# Remodelling a minibinder against a Sphingomonas plasmid stabilization protein

A lone tryptophan sits on a strand beside a helical face of the target, a plasmid stabilization protein from an unclassified Sphingomonas. That face mixes leucines and alanines with threonines and a few charged residues.

Target sequence: MILRWSQTARDDLTDILLHIAADDPAMALRFIDGLTTVGEALLDAPRGYPIVDGIRAKNIRRRSYRGYGLYYRVMGERLTILRVLHGARDVHSLLDKNPATD

Starting 91-residue minibinder: NLEEFLAGLGGTEQLVIKLARKLKRLGKINAKQSKKYQKKIKKQLKKLDYYMEKAKNGEFTSDVRIAIVRTLAKLRQLQKAVEAEIAAANQ

Predicted complex (target, then binder):
Amino acid sequence: MILRWSQTARDDLTDILLHIAADDPAMALRFIDGLTTVGEALLDAPRGYPIVDGIRAKNIRRRSYRGYGLYYRVMGERLTILRVLHGARDVHSLLDKNPATD
Amino acid sequence: NLEEFLAGLGGTEQLVIKLARKLKRLGKINAKQSKKYQKKIKKQLKKLDYYMEKAKNGEFTSDVRIAIVRTLAKLRQLQKAVEAEIAAANQ
Repeated sequence: MILRWSQTARDDLTDILLHIAADDPAMALRFIDGLTTVGEALLDAPRGYPIVDGIRAKNIRRRSYRGYGLYYRVMGERLTILRVLHGARDVHSLLDKNPATD
Repeated sequence: NLEEFLAGLGGTEQLVIKLARKLKRLGKINAKQSKKYQKKIKKQLKKLDYYMEKAKNGEFTSDVRIAIVRTLAKLRQLQKAVEAEIAAANQ
């Protein structure tokens, strides 16, 4: 199984990194290292985290890390991290924006 | 794979193009402010080039990683400041 980060998920990581780095670059690096480590660890249990309910997009799962959700999908031999979003933000507008483009 | 992620952030060509476009737009509205931000941005881009060259040469130490991230955060702050100047002038 191959782990991939979507471009949007990489942009989310960049925004998180630079937001924290404005005050504390060393903490920003540690936090992103934690997020990427948790994302890689999804391969240990690809279907071990809950499916997100109440959205149009199917088979999106969520793993929490320190106030963020890693939103990912497993299709065949690919695990794709789609978004990294703070808290319980309105995931409908962020994940359902283009449901046919997956 | 933190190393690959950070290396992808430090590419200067696309960053320079984006910043140059915003500075050109500000220059049409307020040439003095545009020149002021241009000097600040040029200083940070020179720092970024310096640390990215160290990383390319295998010196991807904790201090170099911190310096790259600090410089990128400052460039984002300057980009947002230029955007705010453009937005204020359009009111």

All structures and binding changes described here were computed, and none was measured.

Initially, the binder's first helix laid Leu2, Phe5 and Leu6 across target Leu13, Thr14, Leu29, Ile32 and Asp33. Its fourth helix covered the stretch from target Asp15 to Leu29. Each round modified the parent sequence, meaning the best design up to that point.

## Round 1: R76K

R76K made the modelled interaction much weaker. In the fourth helix, lysine kept arginine's salt bridge to target Asp15 and its contact with Leu18, so the contacts do not explain the loss. Arginine's longer reach and broader charged group may matter.

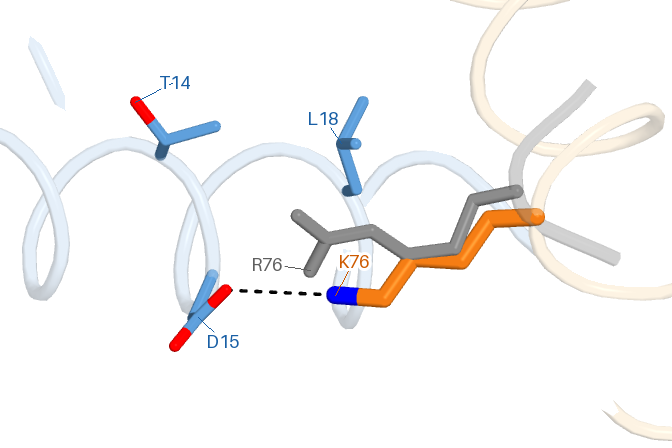
R76K beside target Thr14, Asp15 and Leu18, with the old side chain gray, the new one orange and target residues blue. Each close-up shows one of several predicted models, with close polar atoms joined by dashes; the description keeps to bonds found in a majority of the models.

## Round 2: G11F, I29K, T61D

Together, G11F, I29K and T61D scored far below the parent sequence. Binder Gly11 and Ile29, in the second helix, and Thr61, in a loop, had made no lasting target contact. The variant could not be placed reliably, leaving the cause unclear.

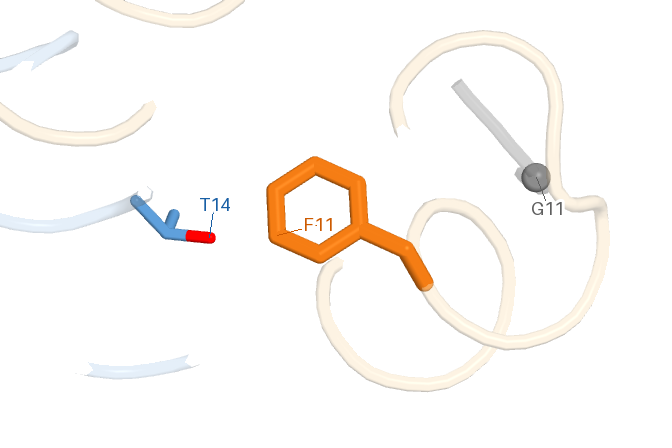
G11F near target Thr14, with the variant overlaid on the earlier pose.

## Round 3: F5M, R70L, Q77L

F5M, R70L and Q77L were predicted to destabilize the complex greatly. Binder Phe5 had rested against target Leu13, Thr14 and Ile32, Arg70 had met target Pro25, and Gln77 had grazed target Ala22. Losing the aromatic ring may have hurt, but no dependable arrangement emerged to inspect.

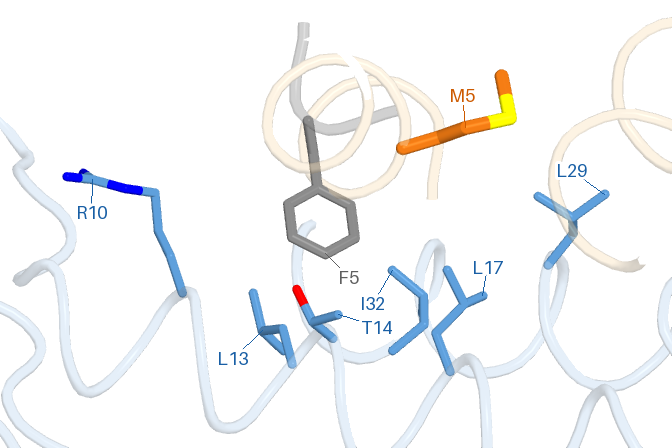
F5M overlaid on the earlier pose, near target Leu13, Thr14 and Ile32.

## Round 4: G11F

G11F alone gave a far poorer predicted binder. Like glycine, the phenylalanine found no steady partner. Binder Gly8 and Leu9 gained contacts, but Phe5 lost target Leu13, Thr14 and Ile32, suggesting that the added bulk disturbed the first helix in this pose.

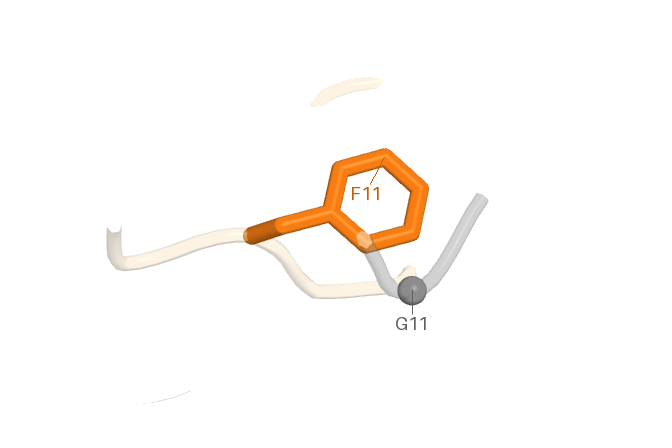
G11F, with the old binder superimposed on the new pose.

## Round 5: I66L

I66L was predicted to be highly damaging. This fourth-helix position went from touching target Ala26 to touching Pro25 and Leu29 as well. Broader contact did not mean a better fit, and the reason remained unclear.

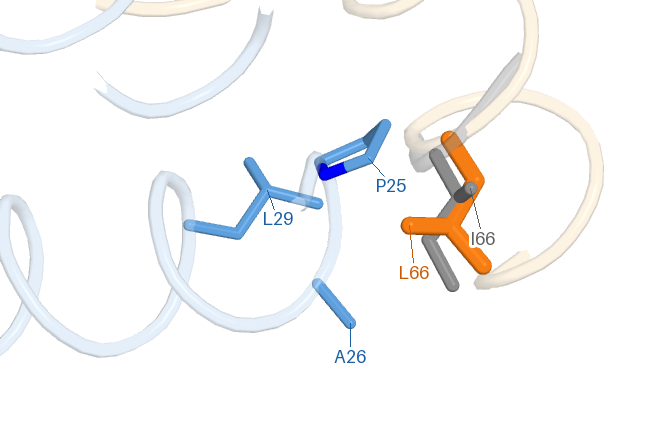
I66L beside target Pro25, Ala26 and Leu29.

## Round 6: F5W, V69A, A73V

With F5W, V69A and A73V, the modelled interaction became far weaker. The binder shifted, and its Trp5 met target Leu29 instead of the old patch. Binder Val69 had nestled against target Leu17, Pro25 and Leu29, whereas alanine only skimmed the surface. Binder Val73 added target Leu18 and Ala22 to the Ala21 contact, apparently without compensating.

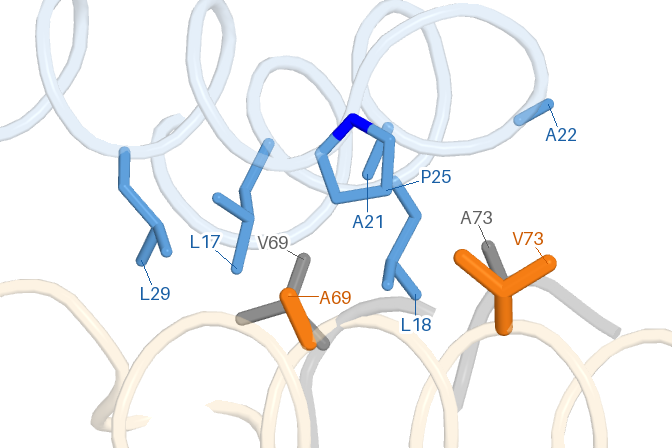
V69A and A73V among target Leu17, Leu18, Ala21, Ala22, Pro25 and Leu29.

## Round 7: L9F, I66L, A73R

L9F, I66L and A73R scored well below the parent sequence. The original residues had touched target Thr14, Ala26 and Ala21, respectively, but the new placement was uncertain. I66L had already been costly alone, and arginine may have been too large opposite target Ala21.

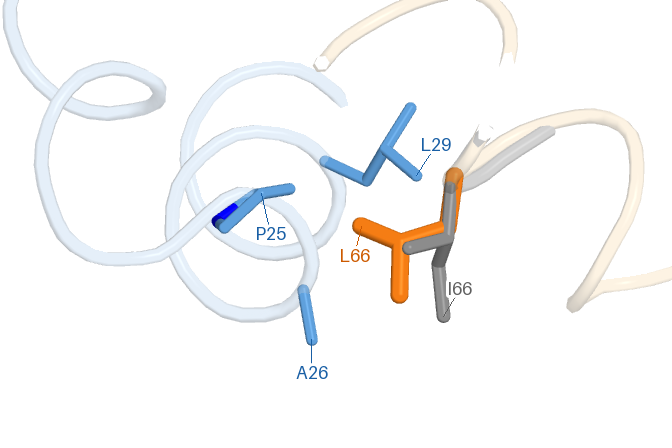
I66L overlaid on the earlier pose, near target Pro25, Ala26 and Leu29.

## Round 8: R65K, V69I, A73L

R65K, V69I and A73L produced a much poorer predicted binder, with no trustworthy pose. Binder Arg65 had only brushed target Leu29, while Val69 and Ala73 had sat directly against the target. Enlarging both might have crowded the fourth helix away.

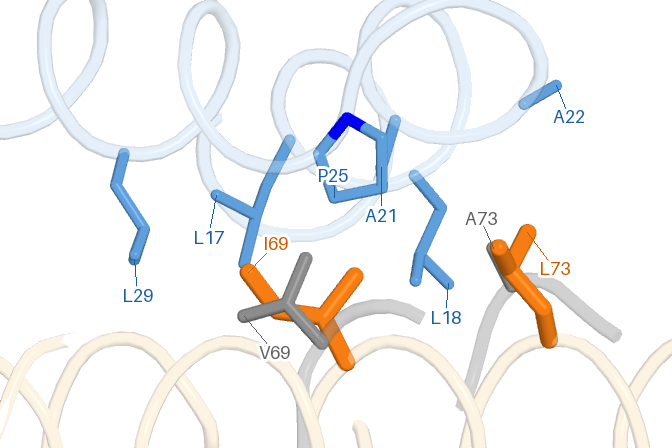
V69I and A73L with target Leu17, Ala21, Pro25 and Leu29.

## Round 9: L6V

L6V was predicted to destabilize the complex. The shorter side chain lost target Leu29, the pose moved, and neighbouring binder Phe5 left its patch. Leucine's reach probably helped seat the first helix.

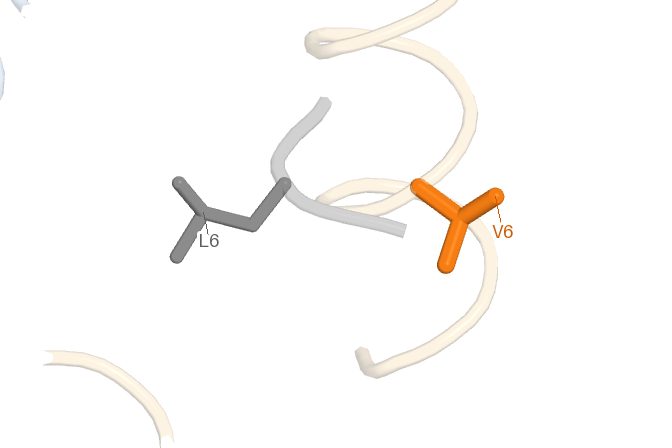
L6V, with the old binder aligned to the new pose.

## Round 10: L6F, L9E, Q77N

L6F, L9E and Q77N sharply weakened the modelled interaction. Binder positions 6 and 9 let go of target Leu29 and Thr14, and Phe5 lost target Leu13 and Ile32. Binder Asn77 still grazed target Ala22, so the trouble seemed to lie around the first helix.

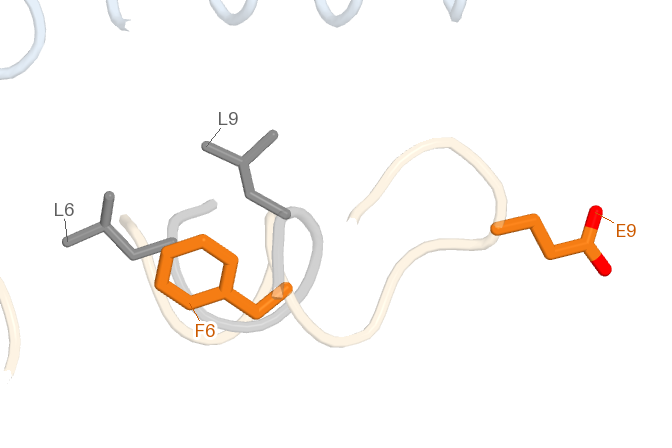
L9E and L6F, with the old binder superimposed on the new pose.

## Round 11: L9Q

L9Q scored below the parent sequence, still the starting design. In the loop after the first helix, glutamine gave up leucine's contact with target Thr14, and binder Phe5 again lost target Leu13 and Ile32. Leucine may have braced that region.

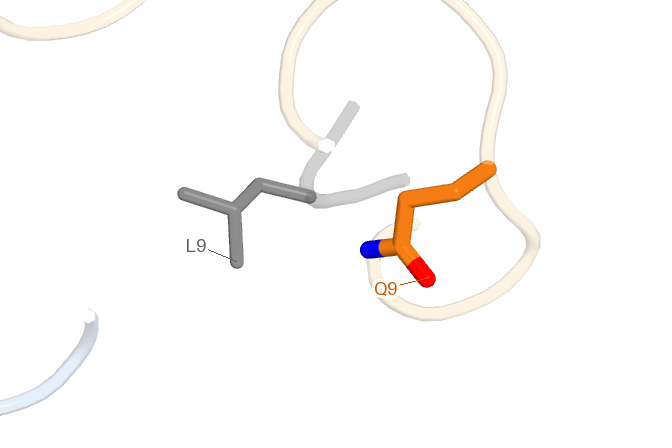
L9Q, with the old binder overlaid on the new pose.

## Round 12: K35P

K35P made the modelled interaction much stronger and was carried forward. Neither lysine nor proline at this third-helix position held a target contact, yet the pose shifted. Binder Phe5 left its patch, while second-helix Thr12 settled against target Ile32 and Asp33, hydrogen-bonding to the latter. Proline restricts the backbone, so it may have acted indirectly by rearranging the helices.

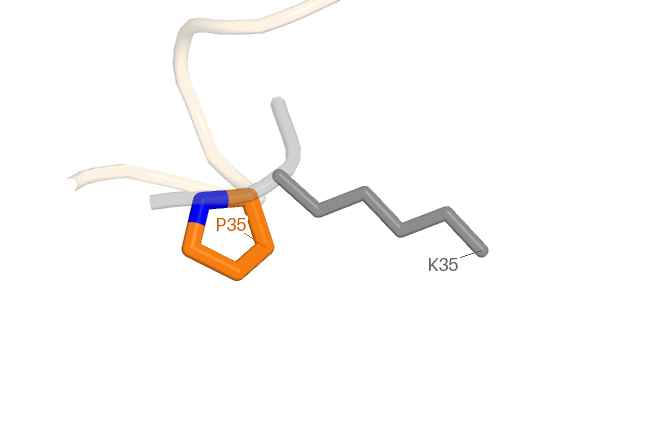
The K35P change in the binder.

## Round 13: L19W, R65V, R70D

L19W, R65V and R70D scored far below the new parent sequence. Binder Leu19, in the second helix, had spanned target Thr14 and Leu18, whereas tryptophan hydrogen-bonded to Thr14 but lost Leu18. Binder Val65 met target Leu29, and Asp70 retained target Pro25. The lost hydrophobic contact was one possible cause, but was not tested separately.

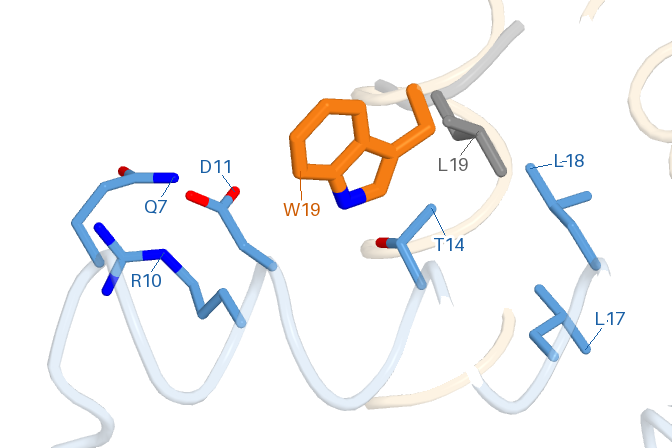
L19W near target Arg10, Thr14, Leu17 and Leu18.

## Round 14: L15F, L19F, V69A

L15F, L19F and V69A were predicted to be severely damaging. Both second-helix phenylalanines kept the leucines' partners, and Phe15 added target Ile32. Binder Ala69, however, lost target Leu17 and Pro25. As in round 6, trimming valine may have left a gap, although the rings could also have fitted poorly.

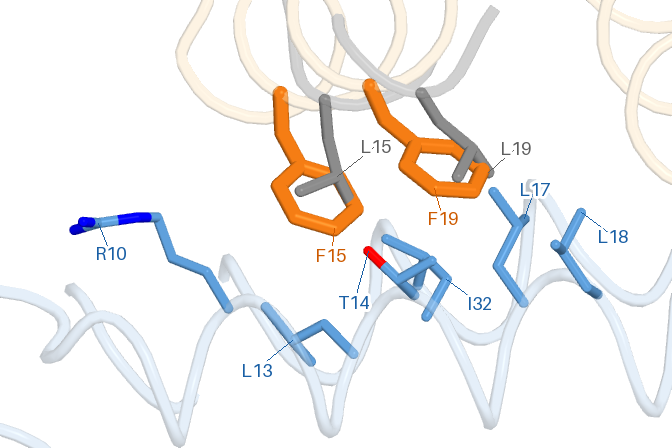
L15F and L19F against target Leu13, Thr14, Leu18 and Ile32.

## Round 15: I66K, R70K, T71V

A far poorer predicted binder came from I66K, R70K and T71V, and its position was unresolved. Binder Ile66 and Arg70 had covered target Ala26 and Pro25, while Thr71 had no regular partner. A charge at position 66 plausibly suited that nonpolar surface badly.

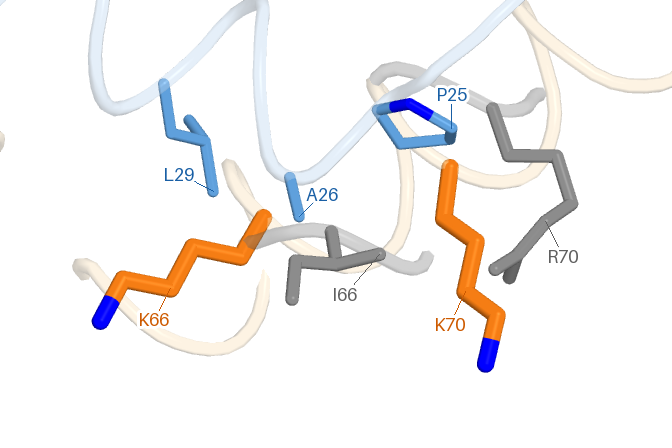
I66K and R70K with target Pro25, Ala26 and Leu29.

## Round 16: G11F, K42Q, R65Q

G11F, K42Q and R65Q were predicted to stabilize the complex, and all three were kept. Where glycine had held nothing, binder Phe11 now lay against target Trp5, Arg10, Leu13 and Thr36, a setting that offers a ring both aromatic and aliphatic surfaces. Binder Gln65 closed onto target Leu29, Leu15 gained target Arg10, and Gln42 stayed off the interface. The contrast with round 4 suggested that the shift after K35P had brought this patch within reach, though the glutamines may have contributed.

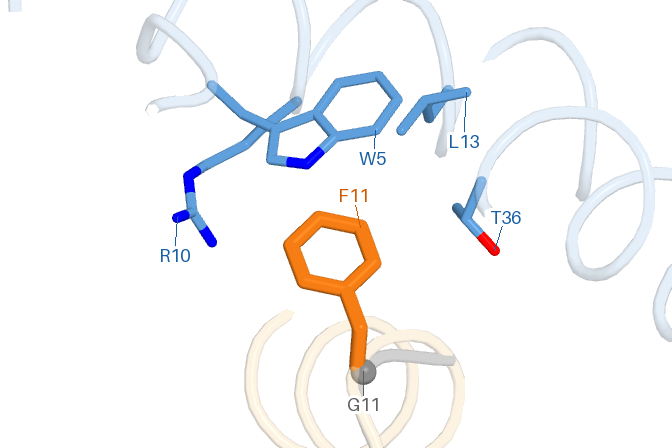
G11F among target Trp5, Arg10, Leu13 and Thr36.

## Round 17: F11Q

F11Q left the modelled interaction far weaker. Glutamine kept none of the ring's contacts, binder Thr12 lost target Ile32, and binder Leu15 lost target Arg10 and Thr14. This single change supported the idea that Phe11 helped anchor the second helix.

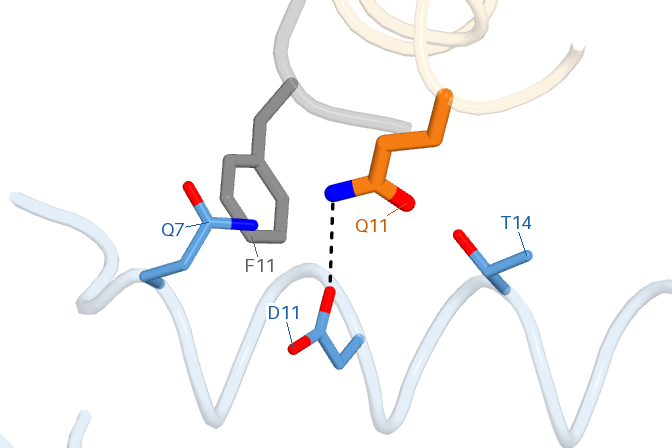
F11Q near target Gln7, Asp11 and Thr14, with the old binder aligned to the new pose.

## The final design and what the target favors

The best design came from round 16. It carried G11F, K35P, K42Q and R65Q, scored far above the start, and had a confidently predicted interface.

Final sequence: NLEEFLAGLGFTEQLVIKLARKLKRLGKINAKQSPKYQKKIQKQLKKLDYYMEKAKNGEFTSDVQIAIVRTLAKLRQLQKAVEAEIAAANQ

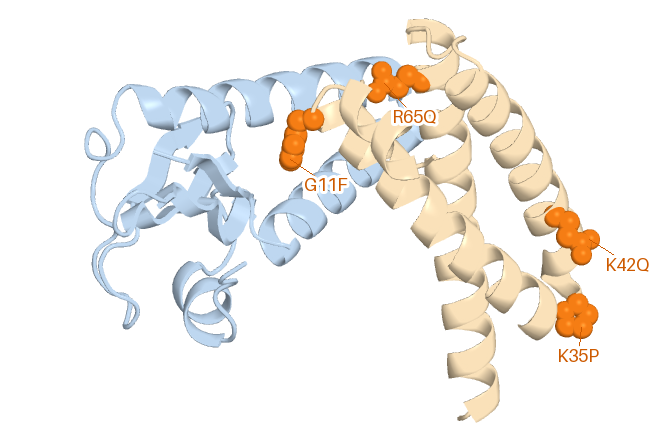
The final complex, with the target pale blue, the binder pale orange and side chains differing from the start as orange spheres.

The predictions favored an interface carried by the binder's second and fourth helices, in the pose that appeared with Pro35. On the second helix, that meant an aromatic ring at position 11 beside target Trp5, a small hydrogen-bonding residue at 12 for target Asp33, and leucines at 15 and 19 around target Thr14. Binder Lys18 remained close to target Arg10, a possible repulsion that went untested.

On the fourth helix, they favored Ile66, Val69 and a small Ala73 against the target's nonpolar surface from Leu17 to Leu29. Gln65 and Arg70 of the binder flanked these, and Arg76 paired with target Asp15.

The predictions argued against even conservative swaps at binder positions 66 and 76, against glutamine at 11, and against phenylalanine there in the original pose. Resizing positions 69 and 73 or placing aromatics at 15 and 19 also looked unfavorable, although that evidence came only from combined changes.